User: The target is a putative restriction endonuclease from Streptomyces.

Target sequence: MLLVVEIVSKSNPKNDLVTKLDDYPRMGVPLYVVVDPRNGSIAVHSEPKDGPDGLRYRCSVPYGFGDVVPAGRWTFDTSALVRYR

Starting nanobody, numbered sequentially: EVQLVESGGGLVRAGGSLRLSCAASLRGVPIDSLAFGWFRQDPGKEREFVAAIIWSIGLKSYPDSVKGRFTISKDNARNAVYLQMNNLKPEDTAVYYCAVAEFNGYLFGEFDYWGQGTQVTVSS

Backbone model:
């Protein structure tokens, strides 16, 4: 059972989010949660499925800091998250 | 190097509460690079995820089975995490393990370091 949570870096993003959105479904990662303190956003990517454009996440749901975020069988409490200054 | 010591297990009646503690001894690993988890296991079964916290930002997660009853928290001064377990049920009986994964901002996978476990027994 695999869940990936990525926290976007303030000064030097370590990862190309476009590349990770391609790579993680191909690696069999069923849930990919992106937490972006630059703008206070959260994205939940799920349902990796094969299709005309390859194996990709077919569901992406946006949330904001402070939301209760469901992701698969889990619930995230985001009340402690703060944006970068 | 990470070593984890759990404490706080015991016997409690259904409806009661317990608080588990996990103290981390860290060597060469910044605590801000870590995610902490609580897992539980009955003999002969797979470990079940119970709660997690990403230390640096305080993001917490829970499965539906314990949501609203269990709370994970951290203590910055002691390099410790806690699991407050309320309204305990007989099905919560298990060995509870503290675990740690390195979290470097883009991967939260399998947990790498595990404690020895602490027994929680809930009698009806």
């Amino acid at each position: 059972m695999l869940l990936v949570v990525e926290i976007v870096s303030k000064s030097n993003p370590k990862n190309d989010l476009v590349t990770k959105l391609d790579d993680y479904p191909r690696m069999g990662v069923p849930l990919y949660v992106v937490v972006d303190p630059r703008n206070g956003s959260i994205a939940v990517h799920s349902e990796p499925k094969d299709g005309p454009d390859g194996l990709r996440y077919r569901c992406s749901v946006p949330y904001g800091f402070g939301d209760v975020v469901p992701a698969g069988r889990w619930t995230f409490d985001t009340s402690a998250l703060v944006r970068y200054r | 190097e990470v070593q984890l010591v759990e404490s706080g297990g015991g016997l409690v009646r259904a409806g009661g509460s317990l608080r588990l503690s996990c103290a981390a001894s860290l060597r060469g690993v910044p605590i801000d690079s870590l995610a902490f988890g609580w897992f539980r296991q009955d003999p002969g079964k797979e470990r079940e995820f119970v709660a997690a916290i990403i230390w640096s930002i305080g993001l917490k997660s829970y499965p539906d089975s314990v949501k609203g009853r269990f709370t994970i928290s951290k203590d910055n001064a002691r390099n410790a995490v806690y699991l407050q377990m309320n309204n305990l049920k007989p099905e919560d009986t298990a060995v509870y393990y503290c675990a740690v994964a390195e979290f470097n901002g883009y991967l939260f996978g399998e947990f790498d370091y595990w404690g020895q476990g602490t027994q929680v027994t809930v009698s009806s």

All structures and binding effects here come from computation rather than measurement.

The first step is K60->Y/Y106->H. In CDR2, K60 makes a backbone hydrogen bond with target D77, while Y106 in CDR3 lies against target E6. What happens?

Reply: Predicted affinity falls sharply, and the nanobody has no reliable placement. Either mutation could be responsible, and neither is kept.

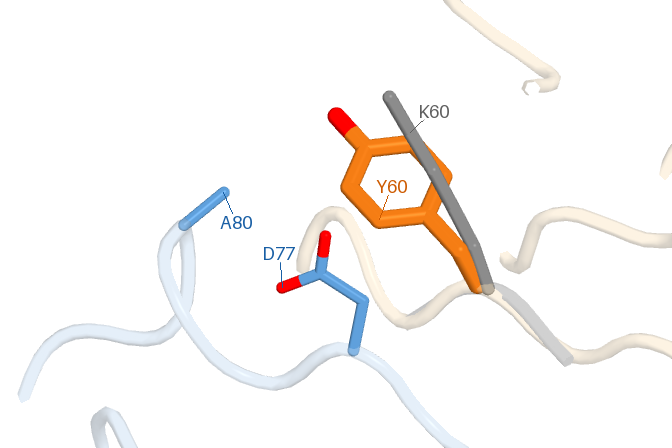
K60->Y near target D77 and A80, with the old side chain gray, the new one orange and target residues blue. Dashes in these pictures mark polar contacts in a single prediction; only those that persist from model to model count as bonds in the text.

User: What about L59->T/L107->S? L59 in CDR2 nestles against target F76, T78 and L81, and L107 in CDR3 grazes target V4 and V5.

Reply: This variant is much less likely to bind, by the model. No convincing complex emerges, perhaps because small polar side chains cover this hydrophobic surface poorly.

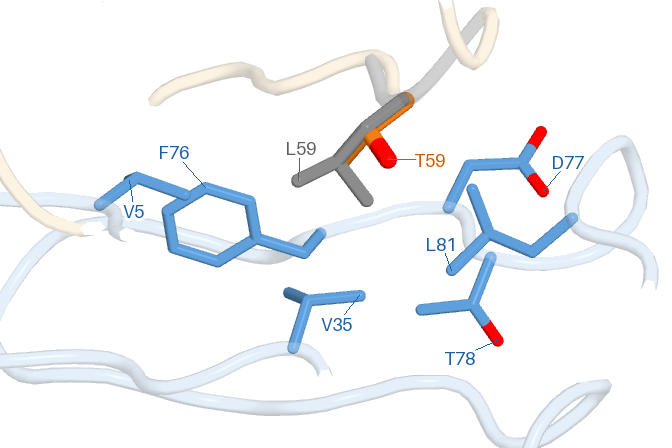
L59->T overlaid on the earlier pose, near target F76, T78 and L81.

User: And F108->V/G109->I in CDR3? F108 rests on target L3, V4 and V5, while G109 brushes target L2 and L3.

Reply: The modelled interaction gets weaker. Neither new residue keeps a stable contact, although binder Y106 gains target K20. Valine may lack the ring's reach, or isoleucine may distort the loop.

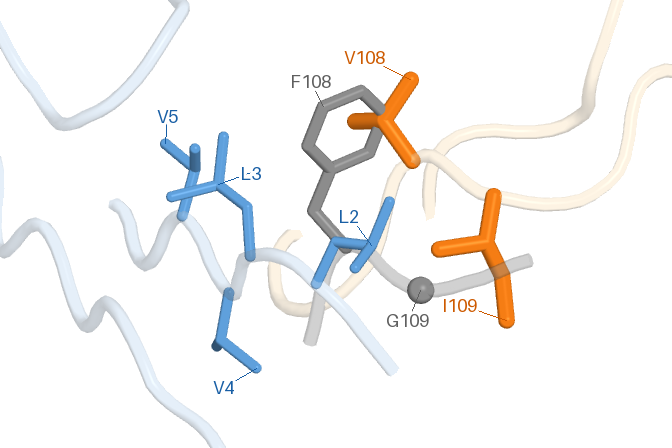
F108->V/G109->I beside target L2 through V5.

User: How does K60->T/N104->G/Y106->F fare? Binder K60 and Y106 meet target D77 and E6, respectively, and N104 in CDR3 has no lasting contact.

Reply: The modelled interface deteriorates badly, leaving no dependable pose from which to separate the three effects.

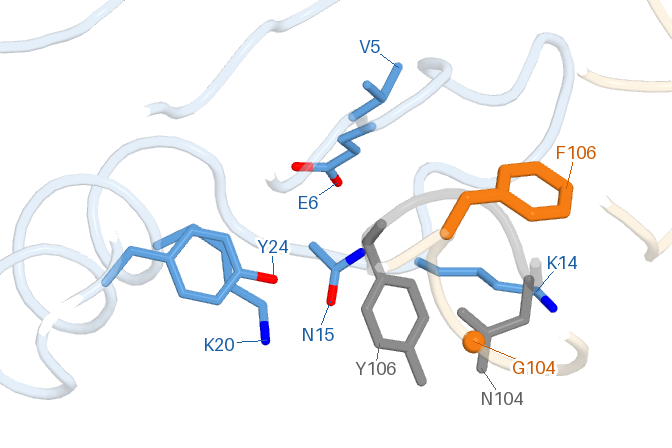
N104->G/Y106->F overlaid on the earlier pose, near target E6, K20 and Y24.

User: What does E110->D do? This CDR3 glutamate only skims target L2.

Reply: Predicted affinity is about unchanged, so the starting design stays. Aspartate keeps the charge and makes no steady contact, suggesting that the light touch matters little.

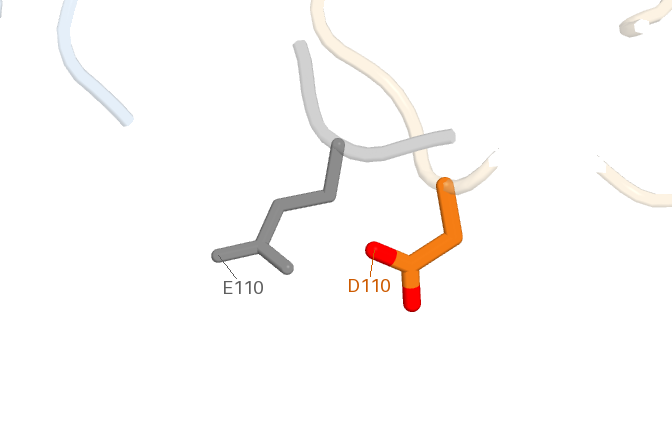
E110->D, with no target residue close enough to draw.

User: Next is I57->N in CDR2, where isoleucine leans on target I7 and L81. What follows?

Reply: The modelled interface improves, making this the best design so far. N57 keeps target L81, while binder I54 takes up target I7. That handover may let position 57 accommodate a polar side chain.

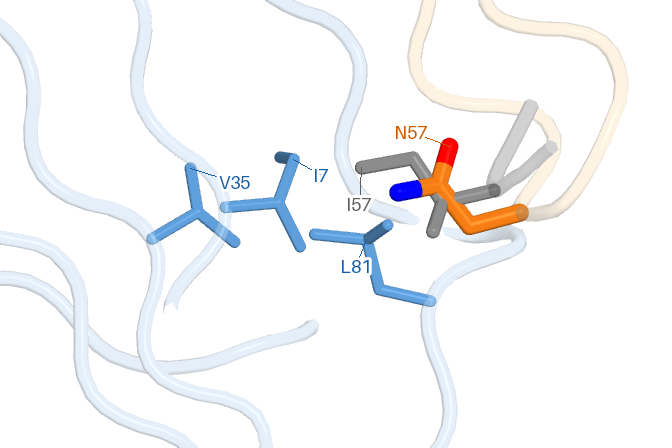
I57->N beside target I7, V35 and L81.

User: On that design, what about F108->P? The ring now touches target L3, V5 and F76.

Reply: By the model, binding becomes far less likely, with no clear docking position. Proline removes the aromatic surface and restricts the backbone, and either could unsettle CDR3.

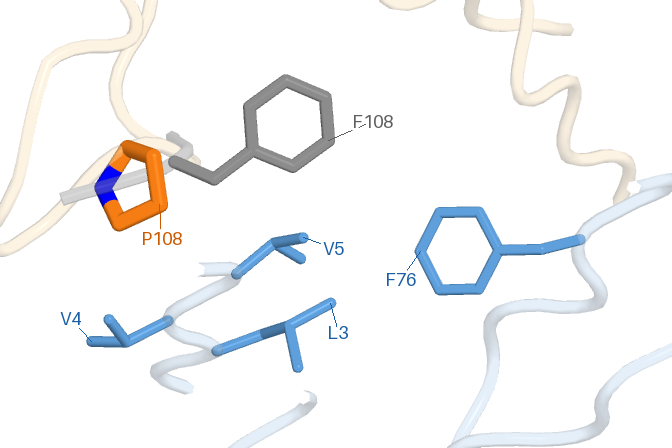
F108->P near target L3, V5 and F76.

User: And L59->F/K60->T? Binder L59 still sits against target F76, T78 and L81, with K60 bonded to the backbone of target D77.

Reply: Predicted affinity drops steeply, and the binder's placement becomes uncertain. Phenylalanine may crowd the leucine's site, though threonine could also be responsible.

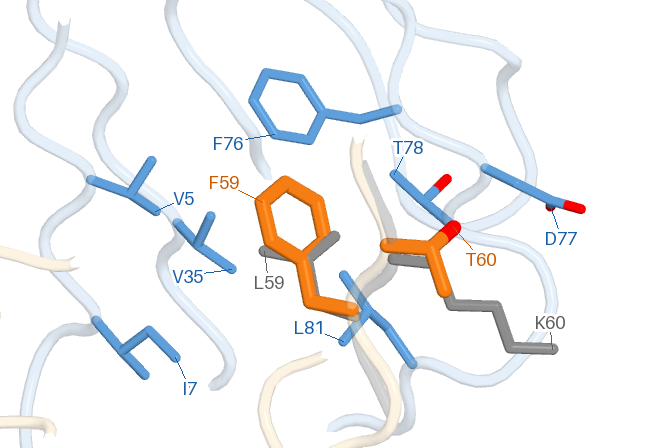
L59->F/K60->T near target F76, D77, T78 and L81.

User: What comes of V29->I/N57->I/F111->Y? Binder N57 touches target L81, while V29 in CDR1 and F111 in CDR3 have no regular target partner.

Reply: The modelled interaction gets stronger, and all three mutations carry forward. I57 again touches target I7 and L81, while I29 and Y111 make no steady contact. Binder F103 gains target V5, G105 forms a backbone hydrogen bond with that valine, and F108 trades it for target W74. Since position 57 merely reverts, the other mutations may help indirectly by repositioning CDR3.

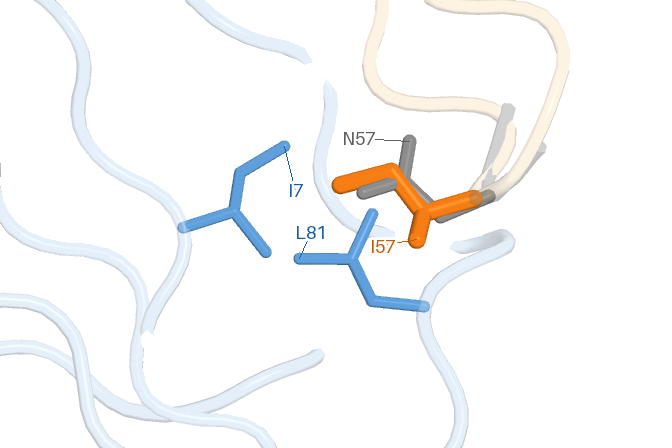
N57->I beside target I7 and L81.

User: How about F103->L, where the CDR3 ring covers target V5 and I7?

Reply: The modelled interface deteriorates greatly. L103 holds neither contact, binder G105 loses its bond to target V5, and binder F108 slips from target W74 back to V5. Hydrophobicity alone seems insufficient, and the ring may brace the loop.

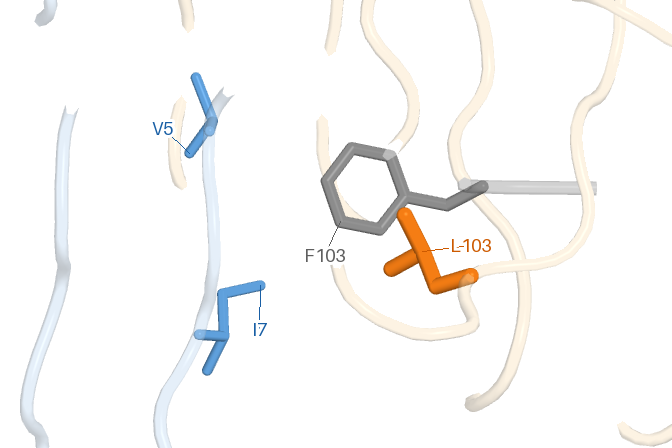
F103->L beside target V5 and I7.

User: What does F108->R do? The phenylalanine currently contacts target L3 and W74.

Reply: It brings a large fall in predicted affinity. Arginine keeps target W74 but loses L3 and lies near target R73, while binder L107 gains target V5. Repulsion between the positive charges probably compounds the lost hydrophobic packing.

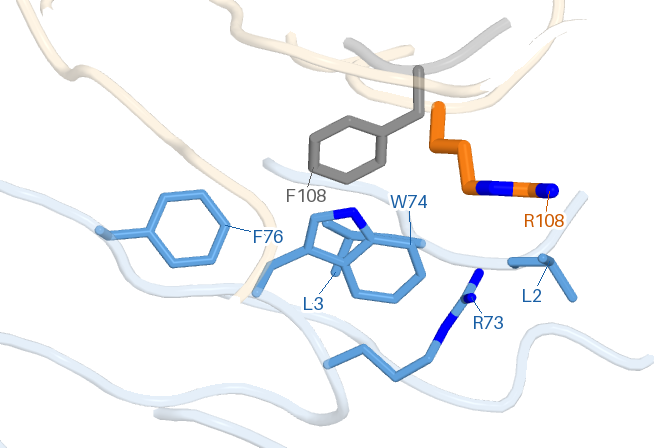
F108->R near target L3, R73 and W74.

User: And I57->V/K60->T? Binder I57 touches target I7 and L81, and K60 now both bonds to and rests against target D77.

Reply: The modelled interaction gets much weaker. V57 retains both partners, and binder L107 gains target V5. T60 keeps the backbone bond but loses the packing against target D77, so lysine's long side chain may matter, although this step does not isolate it.

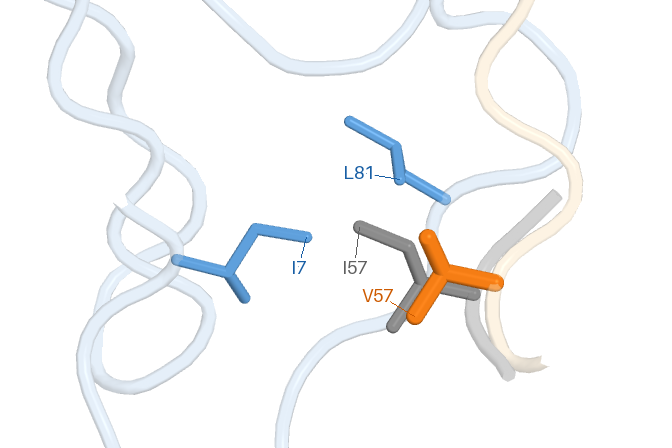
I57->V beside target I7 and L81.

User: What about L59->K/F103->N/F108->P? Binder L59 meets target F76, T78 and L81, F103 meets target V5 and I7, and F108 meets target L3 and W74.

Reply: The model makes binding much less likely and finds no trustworthy arrangement. Replacing three large nonpolar side chains together plausibly strips away the interface's core.

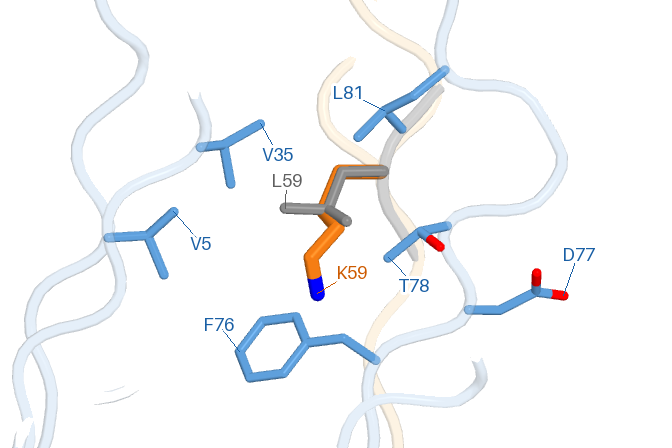
L59->K overlaid on the earlier pose, near target F76, T78 and L81.

User: How does G105->F fare? This CDR3 glycine shares a backbone hydrogen bond with target V5.

Reply: Predicted affinity falls a long way. F105 reaches target E6, but the bond disappears. Binder I54 loses target I7, and binder F108 shifts from target W74 to V5 and F76. A side chain here probably hinders the backbones' close approach.

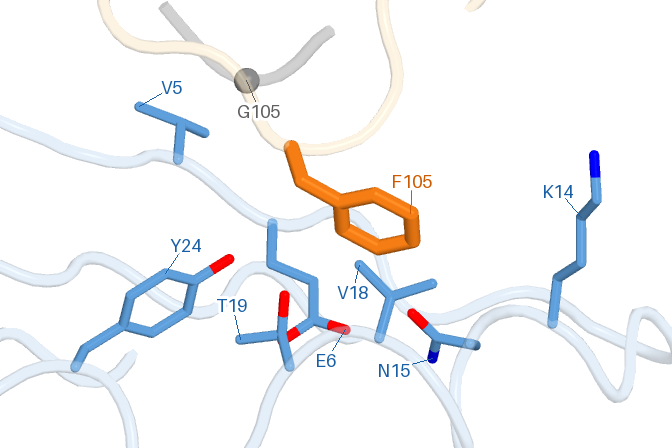
G105->F near target V5, E6 and Y24.

User: And I57->N/K60->T/F108->L? Binder I57 contacts target I7 and L81, K60 holds target D77, and F108 lies on target L3 and W74.

Reply: The modelled interface deteriorates severely, with no settled pose. I57->N alone is favorable on the starting design, which casts suspicion on the other two mutations.

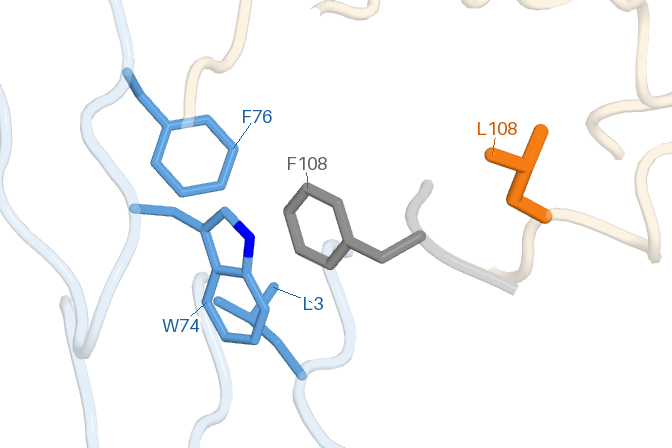
F108->L overlaid on the earlier pose, near target L3, W74 and F76.

User: What follows from L59->F/L107->Y/F108->H? Binder L59 sits against target F76, T78 and L81, L107 brushes target V5 and F76, and F108 touches target L3 and W74.

Reply: The modelled interaction is far weaker, and no reliable complex forms. Bulkier rings may not fit where the leucines sit, and histidine may be too polar for this patch.

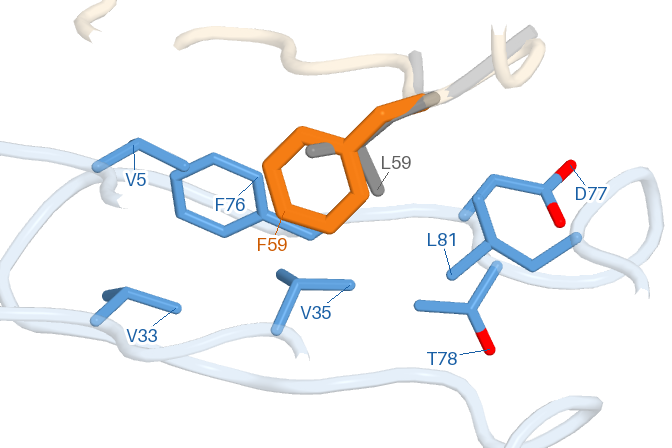
L59->F near target V35, F76 and L81.

User: What about I57->T/D112->E? Binder I57 leans on target I7 and L81, while D112 in CDR3 has no persistent contact.

Reply: Predicted affinity rises, and this becomes the best design so far. T57 keeps only target I7, E112 makes no steady contact, and binder F103 loses target I7. These contacts do not explain the gain, and neither mutation can take sole credit.

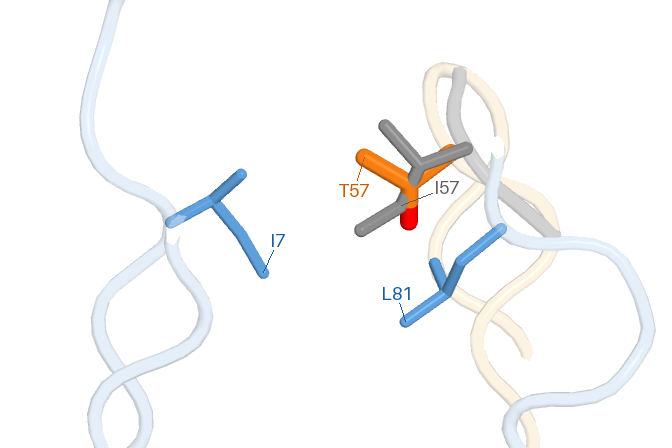
I57->T beside target I7 and L81.

User: From there, what does G105->S do? The glycine still bonds to the backbone of target V5.

Reply: The nanobody is far less likely to bind, by the model. S105 loses the bond and only grazes target V4, V5 and E6, while binder Y106 loses a contact with target M1. Even a small side chain seems to disrupt the geometry that glycine allows.

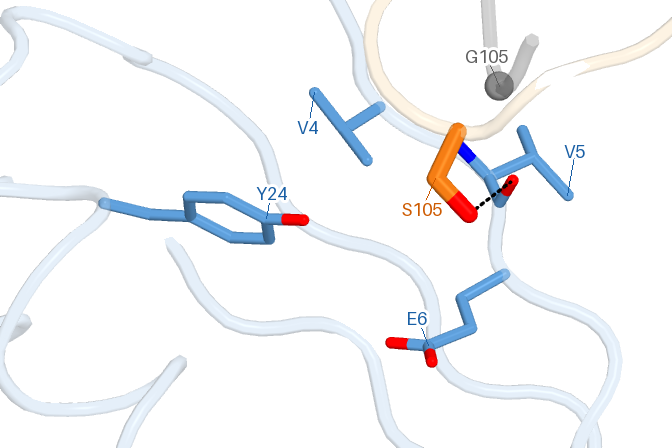
G105->S near target V4, V5 and E6.

User: And G58->R/F103->L/F108->Y? G58 in CDR2 skims target D77 and A80, binder F103 touches target V5, and binder F108 meets target L3 and W74.

Reply: The modelled interface deteriorates sharply. R58 reaches target A80, and Y108 spreads over target L3, V5, W74 and F76. However, L103 disengages, binder T57 and K60 lose their packing against target I7 and D77, and binder G105 loses its bond. The pattern partly echoes F103->L alone, making that mutation a plausible cause.

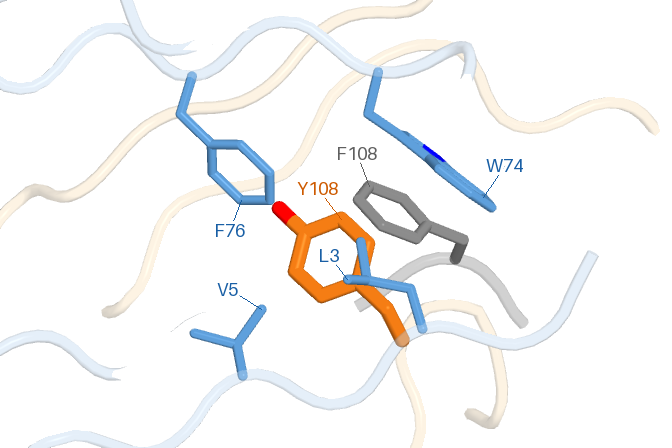
F108->Y with the old binder overlaid on the new pose, near target L3, V5, W74 and F76.

User: Which design is best overall, and what does this target want from a binder?

Reply: The best carries V29->I/I57->T/F111->Y/D112->E, with a confidently modelled interface and predicted affinity far above the start.

Its sequence is: EVQLVESGGGLVRAGGSLRLSCAASLRGIPIDSLAFGWFRQDPGKEREFVAAIIWSTGLKSYPDSVKGRFTISKDNARNAVYLQMNNLKPEDTAVYYCAVAEFNGYLFGEYEYWGQGTQVTVSS

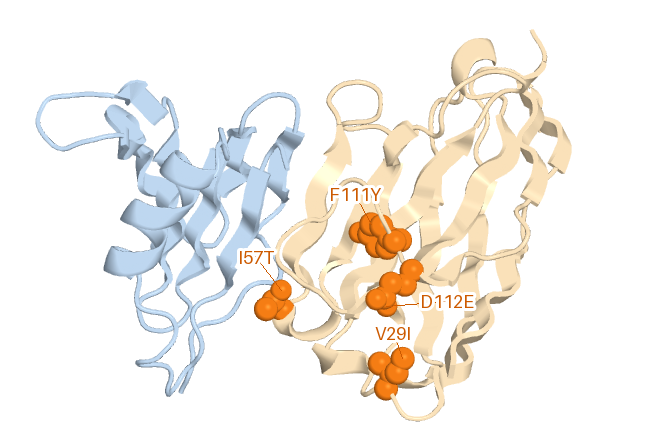
The final complex, with the target pale blue, the binder pale orange and side chains that differ from the start as orange spheres.

The predictions favor hydrophobic packing combined with backbone hydrogen bonds to the target's strands. Around CDR2, that means L59 against target F76, T78 and L81, I54 against target I7, and lysine at 60 along target D77. Framework F49 covers target W74, and framework Y62 bonds to target T75. In CDR3, they favor phenylalanine at 103 against target V5, glycine at 105 for the backbone bond to that valine, and phenylalanine at 108 against target L3 and W74.

Binder position 57 is more accommodating, accepting isoleucine, asparagine or threonine depending on context, and conservative changes at 29, 111 and 112 accompany predicted gains. The predictions argue against a side chain at 105, leucine at 103, and proline or positive charge at 108. Every replacement of binder L59 or K60 also fares poorly, though always alongside other mutations.